# Design review: a minibinder against GM25974

The starting design was a 74-residue minibinder that laid two helices against a largely hydrophobic patch of GM25974, a protein from Sophophora. The target sequence may represent a single domain.

Target sequence: MCRAAIELFSSFLLFLIIHNAYSGFEFTNLKCISHNESFSTFEYCFLKAINRTYKYASIKVKLHEVPIKKVKVNFALYQRLNGYKPFLYNVTFDGCKYLLNMKGYPVATYIFNLFAPYSNINHSCPYDHDLIVEKLPFSYINDQMSIILPFPKSSYAFFSEWYSDGIKRVRIECYGTLT

Starting design: STAEKISQRLDILIFLARNGNGSGIRFIAAMAERLARLVRKIERSDPESAEELRRKLSEVQKALRELRERRRRQ

Computed backbone of the complex, before any changes:
């Protein structure tokens, strides 16, 4: 085999490795909405790029009325086609019950595992402290999505609505593209 | 373990097929086929887990048939 053919094959393999390493999910927008600032506010809610391979999301919710004893959560996913269309799930569940026993909630567990290691949402109710997701890396999200369920390449919107005592408190909208 | 990871994915697919609105039928079907191949690969080394995972695969296929029927009526 001639040296030129070996070099072309090696370059092609490296291209495939680099391409696969850069394929993945990136957040493109993050919106945090408080429905009543007397109850809760966002101290911060942002996406940050340190460099090409290290980007993260950080969110902090200040709670002005504690303790939080009854929590309902809605998670909904949308895929961008001609507009954002419902895709796969729209689930509502008791957050306190889930944090006590995660069995029976496979979709909630999948979503929770996308942010839990970077959060202080690590115990059952009640909550009497601010809620934090700190420096959640895009690479971690991409790894979890690749390992669990490889999604079609597309743009997506993920909406979460958080209730306490039956009242809407905060909404978090995450937008991203999987390439 | 590999068997536990496959089991978790099958639980997600069962839930999505039972509670979904039909938007992800092709996705659920494709993932179920991928997981079926993985179950066959572990059958020799972990036959008890493979048996339980095949039961869950059957549950996914049943849920998909019912979802397709519901979608057809709309």
């Amino acid at each position: 085999m001639c040296r030129a053919a070996i070099e072309l094959f090696s370059s092609f393999l490296l291209f495939l490795i680099i391409h696969n390493a850069y394929s993945g999910f990136e957040f493109t927008n993050l919106k945090c909405i408080s429905h009543n600032e007397s109850f809760s506010t966002f101290e911060y809610c942002f996406l940050k790029a340190i460099n090409r391979t290290y980007k993260y999301a950080s969110i902090k919710v200040k709670l002005h009325e504690v303790p939080i004893k009854k929590v309902k959560v809605n998670f909904a996913l949308y895929q961008r086609l001609n507009g954002y269309k419902p895709f796969l799930y729209n689930v509502t569940f008791d957050g306190c019950k889930y944090l006590l026993n995660m069995k029976g909630y496979p979709v909630a567990t999948y979503i929770f595992n996308l942010f839990a290691p970077y959060s202080n949402i690590n115990h059952s109710c009640p909550y009497d402290h601010d809620l934090i997701v700190e420096k959640l890396p895009f690479s971690y999200i991409n790894d979890q999505m690749s390992i669990i369920l490889p999604f079609p390449k597309s743009s997506y919107a993920f909406f979460s609505e958080w209730y306490s005592d039956g009242i809407k408190r905060v909404r978090i909208e995450c937008y991203g593209t999987l390439t | 373990s590999t068997a536990e990871k496959i089991s978790q994915r099958l639980d997600i697919l069962i839930f999505l097929a039972r509670n979904g609105n039909g938007s992800g039928i092709r996705f659920i079907a494709a993932m179920a086929e991928r997981l079926a191949r993985l179950v066959r690969k572990i059958e020799r080394s972990d036959p008890e887990s493979a048996e339980e995972l095949r039961r869950k695969l059957s549950e996914v296929q049943k849920a998909l048939r019912e979802l397709r029927e519901r979608r057809r009526r709309q």

On binder helix 1, I12, F15 and L16 covered target L88, Y89, V91, P106, V107 and Y110, while binder R9 hydrogen-bonded to the target backbone at I147 and I148. On helix 2, S23 hydrogen-bonded to the backbone of target P86 and L88, and binder F27 and M31 met the target loop spanning L149 to P152.

All structures and binding outcomes here were predicted by computer, not measured.

## Mutant 1: F27I

Binder F27, on helix 2, lay against target L88, L149, F151 and P152. When F27I went into the binder, predicted affinity roughly held, and the mutation was not kept.

Isoleucine retained target L88 and P152 and exchanged the others for F87 and P150. Binder S23 gained contact with target F87 but lost its hydrogen bond to P86. The gains and losses probably offset each other.

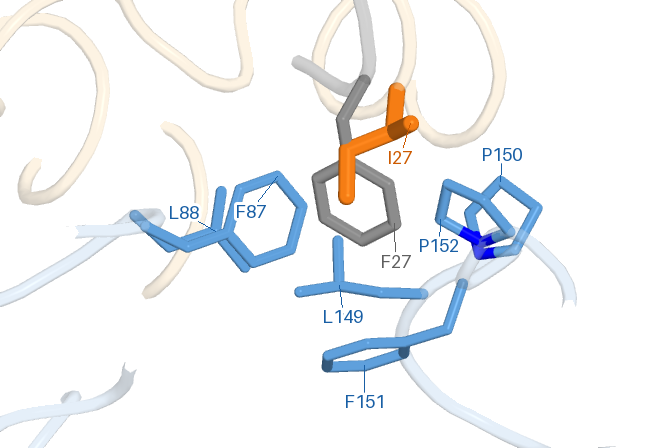
F27I, with the old side chain in gray, the new one in orange, and target F87, L88 and L149 to P152 in blue. Here and below, any dashes link polar atoms that lie close in one sampled model; the text follows the consensus of the predictions, so the two can differ.

## Mutant 2: I12R

Binder I12, on helix 1, rested on target P106 and Y110. In the I12R mutant, predicted recognition of the target was far poorer than in the running best.

No reliable bound arrangement emerged. A likely reason was the cost of stripping water from a charged side chain to place it on a nonpolar surface.

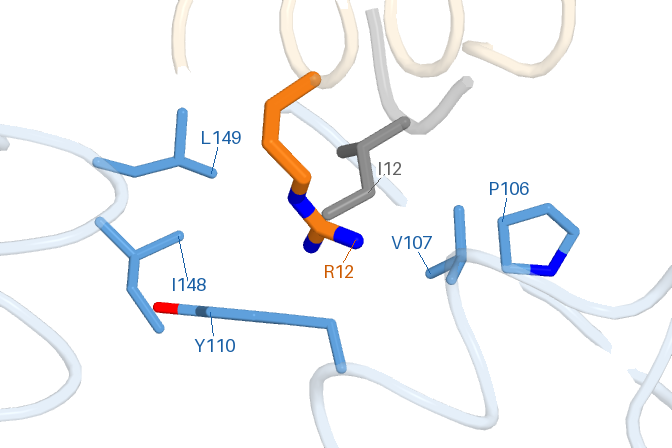
I12R with target P106, V107, Y110, I148 and L149.

## Mutant 3: F15I

The ring of binder F15, on helix 1, spanned target V91, P106 and V107. Once F15I was made, binding was expected to decrease relative to the running best.

Isoleucine still met target P106 and V107 but lost V91, suggesting that it was too short to bridge the target's helix and strand.

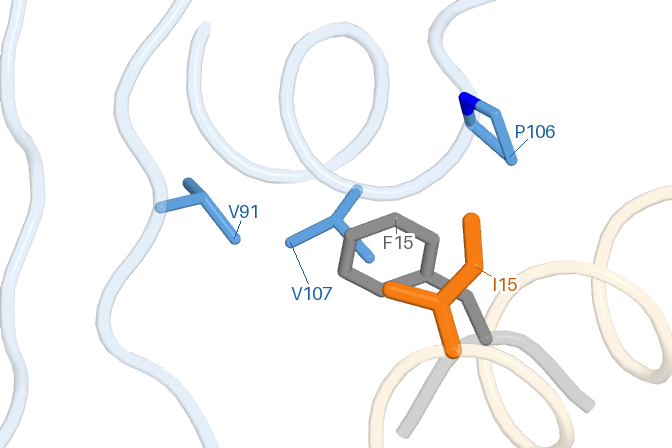
F15I with target V91, P106 and V107.

## Mutant 4: G20A

Binder G20, in the loop between helices 1 and 2, only grazed target L88. The bottom line on G20A was that predicted binding was essentially unaffected, and glycine stayed.

Alanine was just as peripheral, although binder F27 lost contact with target L149. The added methyl group apparently found little to cover.

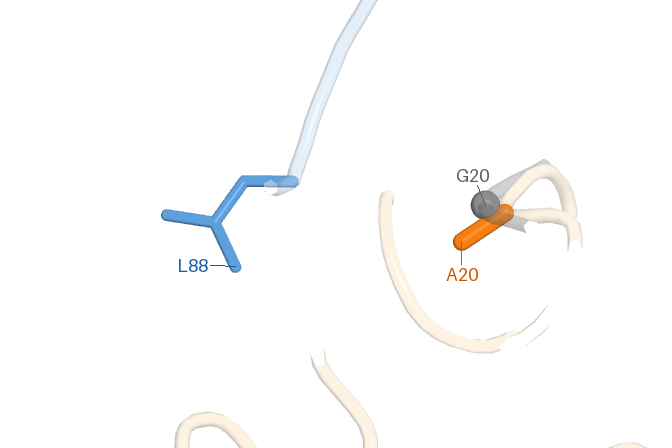
G20A with target L88.

## Mutant 5: R9H/D11R

On binder helix 1, R9 lay along target I147 and I148 and hydrogen-bonded to their backbone, while binder D11 brushed target P106. For the modelled complex, R9H/D11R was an affinity-reducing change.

The binder shifted, and H9 touched target I148 and L149 without those hydrogen bonds. Binder R11 remained marginal. Losing the bonds may have mattered, but the two mutations' effects could not be separated.

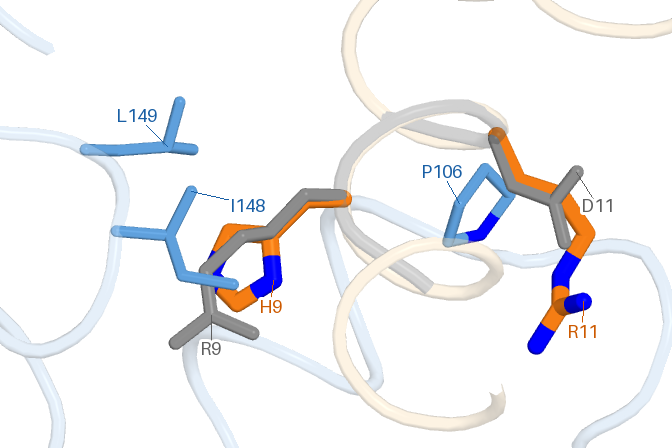
R9H/D11R with target P106, I148 and L149, the old binder overlaid on the new pose.

## Mutant 6: L16Y

Binder L16, on helix 1, sat among target L88, Y89 and V107. As I read the prediction, L16Y was a loss for binding.

Tyrosine kept the same neighbours, while target L149 gained contact with binder R9 and lost it with F27. These contacts did not clearly explain the loss, though a bulkier, more polar side chain may have fitted less comfortably.

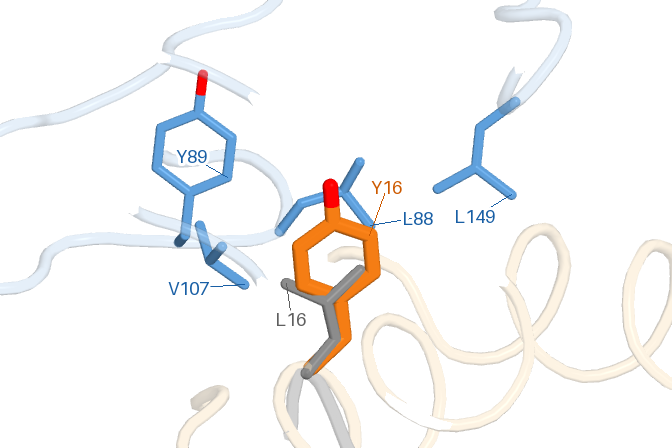
L16Y with target L88, Y89, V107 and L149, the old binder overlaid on the new pose.

## Mutant 7: G24A

Binder G24, on helix 2, made only faint contact with target F87 and L88. When G24A went into the binder, predicted affinity fell sharply.

The mutant could not be placed on the target with confidence, leaving no contacts to explain why so small an addition cost so much.

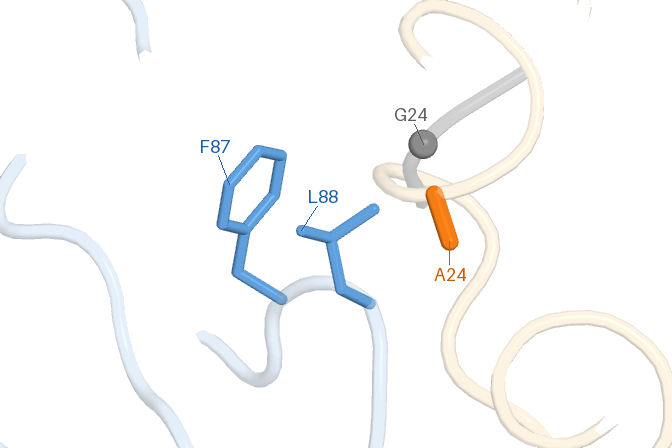
G24A with target F87 and L88, the mutant overlaid on the earlier design's pose.

## Mutant 8: M31F

Binder M31, on helix 2, leaned on target L149 and P150. In the M31F mutant, computed recognition was about equal to that of the running best, which remained the starting design.

The binder shifted, but phenylalanine covered the same target residues. This spot seemed to accept either a flexible or an aromatic hydrophobic side chain.

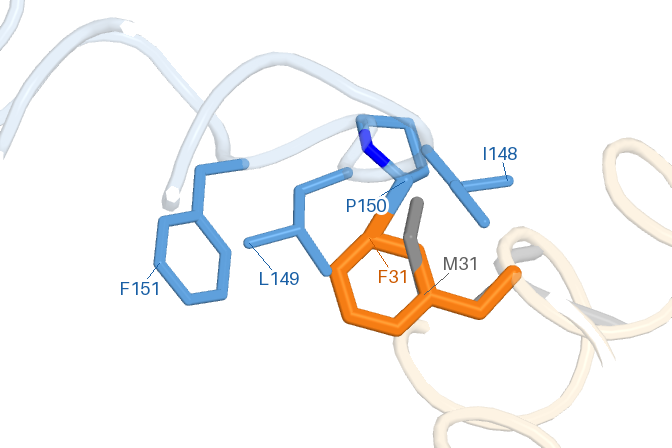
M31F with target I148 to F151, the old binder overlaid on the new pose.

## Mutant 9: I12L

Binder I12 contacted target P106 and Y110 through a side chain that branches close to the backbone. Once I12L was made, binding was expected to increase, and this mutant became the running best.

The pose adjusted, and leucine added target V107 to the existing contacts. Binder R9 also gained target Y110 and L149. Leucine has the same volume as isoleucine but branches farther out and suits helices better, so the benefit probably came from shape.

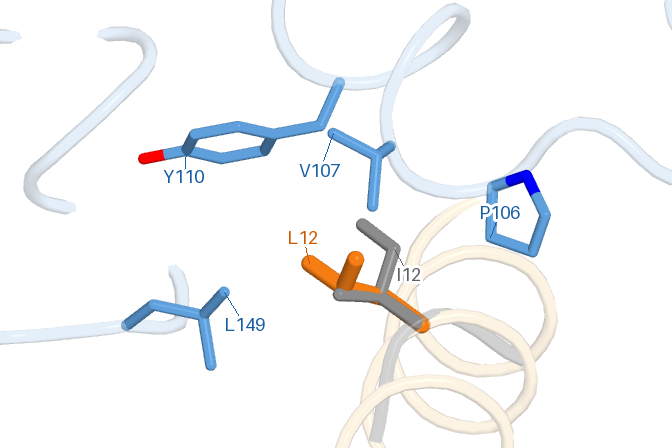
I12L with target P106, V107, Y110 and L149, the old binder overlaid on the new pose.

## Mutant 10: T2I

Binder T2, at the start of helix 1, had no consistent contact with the target. The bottom line on T2I was little change in predicted binding, and it was not carried forward.

Isoleucine found no lasting partner either, presumably because the position lay outside the interface.

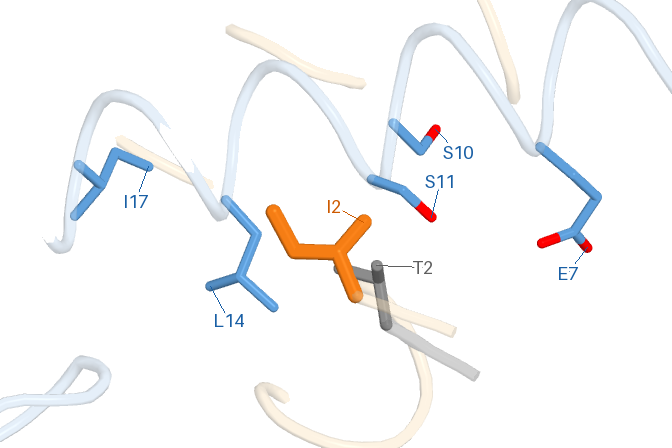
T2I with target E7, S10, S11, L14 and I17.

## Mutant 11: F27Y

In the running best, binder F27 nestled among target F87, L88, L149, F151 and P152. For the modelled complex, F27Y was a strongly affinity-reducing change.

Tyrosine gained contact and a backbone hydrogen bond with target P150 but lost F87 and L149. Binder R9 and D11 also parted from target L149 and P106, respectively. The new bond apparently did not repay the cost of fitting a hydroxyl group between hydrophobic loops.

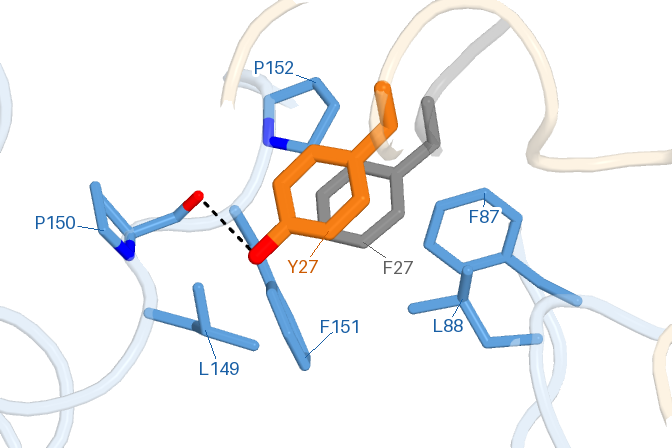
F27Y with target F87, L88 and L149 to P152.

## Mutant 12: Q8R

Binder Q8, on helix 1, skimmed target T109 and N113. To my eye, the prediction made Q8R a large loss for binding.

Arginine engaged those residues no more closely, while binder D11 lost target P106 and binder F27 lost target L149. Its length or charge may have disturbed the wider fit, but the local contacts did not account for so large a drop.

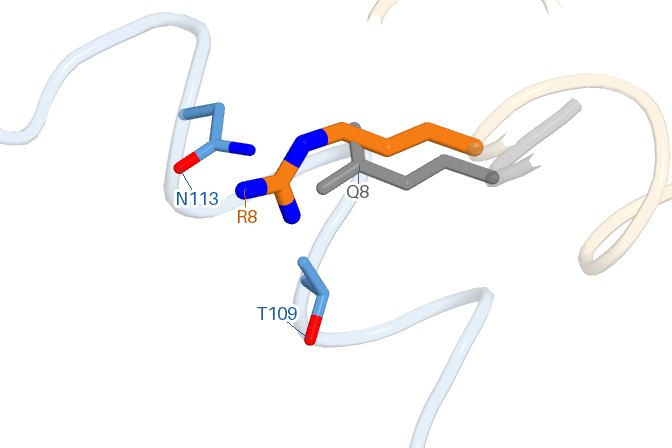
Q8R with target T109 and N113.

## Mutant 13: R9Y/G24Y

Binder R9 now lay against target Y110, I148 and L149, while binder G24 scarcely reached target F87 and L88. When R9Y/G24Y went into the binder, predicted affinity rose, and both mutations joined I12L in the running best.

Binder Y9 kept arginine's contacts and added a hydrogen bond to target Q144. Binder Y24 covered target F87 and L88 and hydrogen-bonded to the L88 backbone. Elsewhere, binder Q8 engaged target T109 and hydrogen-bonded to N113, and binder R34 bonded to the backbone of target I147. In exchange, binder D11 lost target P106, binder L16 lost target Y89, and binder S23 gave up its bond to target L88.

Tyrosine plausibly suited both sites by pairing a broad nonpolar face with a polar tip, but neither mutation could be credited alone.

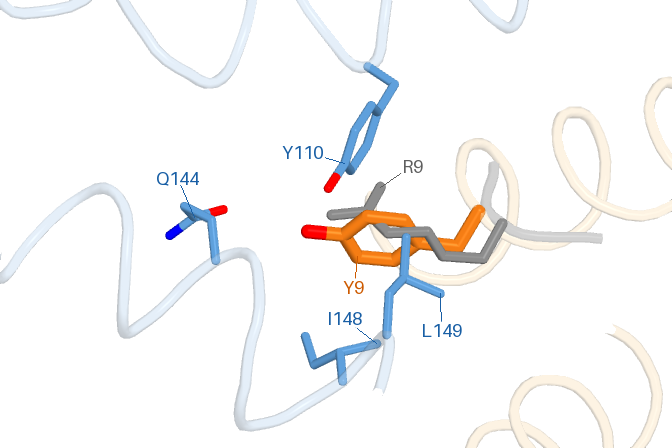
R9Y with target Y110, Q144, I148 and L149.

## Mutant 14: F15M

Binder F15 still bridged target V91, P106 and V107. In the F15M mutant, predicted recognition was far poorer than in the running best.

Methionine lost target V91, as isoleucine had, although binder R34 gained target P150. Together, the two substitutions suggested that this position needed the ring's breadth as well as its hydrophobicity.

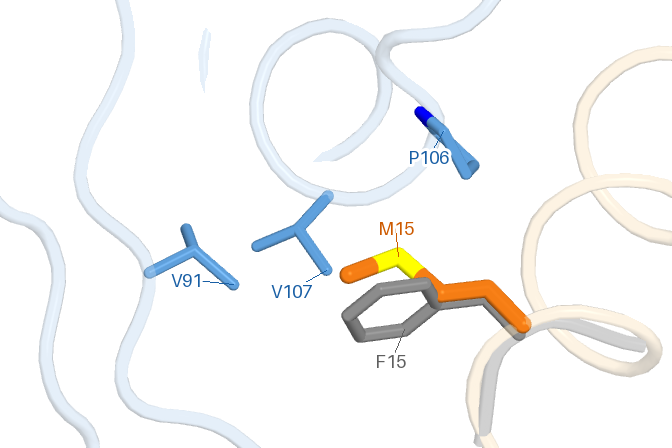
F15M with target V91, P106 and V107.

## Mutant 15: L12A

Binder L12 filled the space against target P106, V107 and Y110. Once L12A was made, binding was expected to decrease steeply relative to the running best.

Alanine kept target P106 and V107 but fell short of Y110, probably leaving a gap. New contacts from binder L16 and F27 to target V107 and F87, respectively, did not compensate. Nor did a hydrogen bond from binder Y24 to the backbone of target P86.

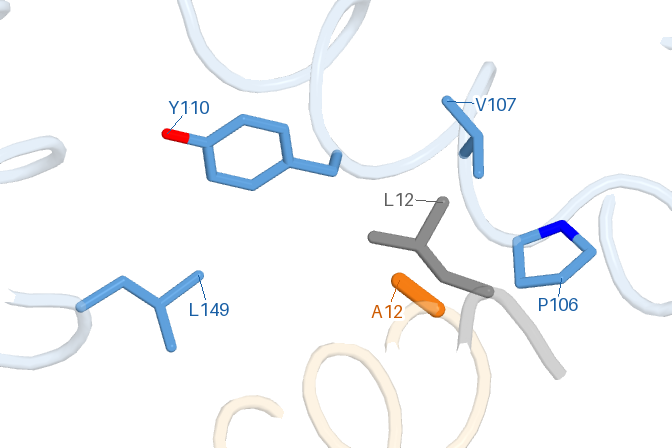
L12A with target P106, V107, Y110 and L149.

## Mutant 16: F27I

Binder F27, now a helical turn from Y24, touched target L88, P150, F151 and P152. The bottom line on F27I this time was improved predicted binding, and it entered the running best.

Isoleucine met only target F87 and P152, but binder L16 regained target Y89 and binder R34 gained target P150. The same mutation had been neutral in the starting design. With L12, Y9 and Y24 in the binder, a smaller side chain here may have let the surrounding interface settle better.

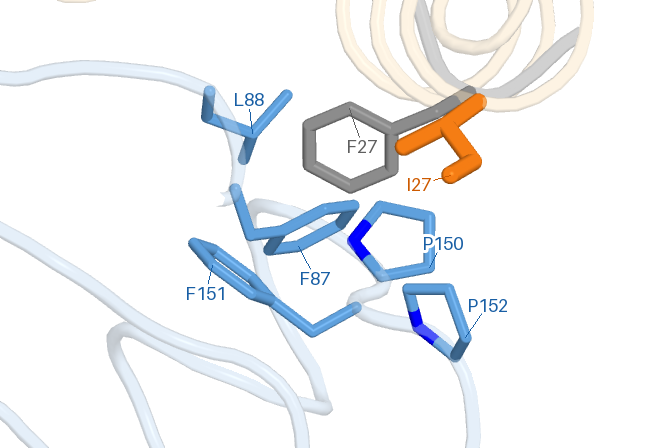
F27I with target F87, L88, P150, F151 and P152.

## Mutant 17: Y9L/Y24E

Binder Y9 contacted target Y110, I148 and L149 and hydrogen-bonded to Q144. Binder Y24 covered target F87 and L88 and bonded to the L88 backbone. As I read it, Y9L/Y24E was a non-event for predicted binding, and the tyrosines stayed.

Leucine retained target Y110 and I148, while glutamate preserved both the contact and the backbone bond with target L88. Those interactions may have been enough without the rings, though opposing effects of the two mutations could also have cancelled.

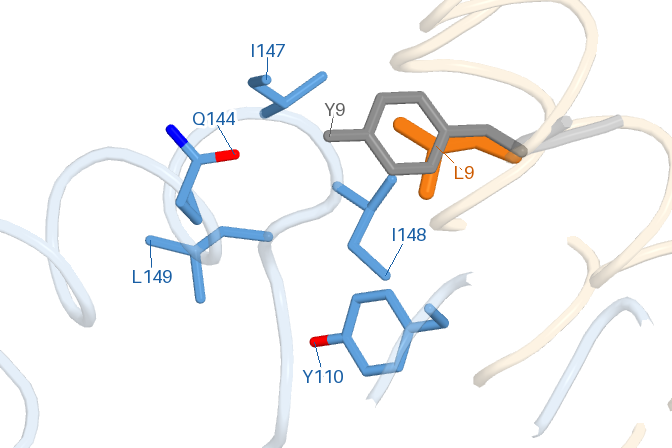
Y9L with target Y110, Q144, I147, I148 and L149.

## The design carrying R9Y/I12L/G24Y/F27I

Mutant 16 was the best design overall, with predicted binding far better than at the start and a confidently modelled interface.

Final design: STAEKISQYLDLLIFLARNGNGSYIRIIAAMAERLARLVRKIERSDPESAEELRRKLSEVQKALRELRERRRRQ

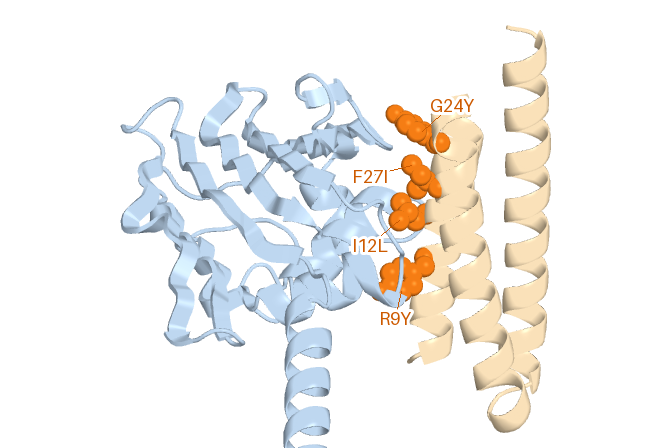
The whole final complex, with the target in pale blue, the binder in pale orange and side chains that differ from the start as orange spheres.

## What this target wanted from a binder

On binder helix 1, the predictions favored a closely fitted hydrophobic core: leucine at 12 against target P106, V107 and Y110, phenylalanine at 15 reaching target V91, and leucine at 16 against target L88 and Y89. At the edge, binder Q8 offered a neutral polar partner for target T109 and N113.

On helix 2, they favored a nonpolar residue at 27, with isoleucine preferred once the other mutations were present, and accepted methionine or phenylalanine at 31. Binder R34 and L35 added contacts along target I147 to P150 but were never varied. Binder positions 9 and 24 did well as a tyrosine pair, and about equally as leucine and glutamate. Both pairings covered target Y110 and I148 and hydrogen-bonded to the L88 backbone.

The predictions disfavored arginine at binder positions 8 and 12, alanine at 12 and 24, isoleucine or methionine at 15, tyrosine at 16 and 27, and the R9H/D11R pair.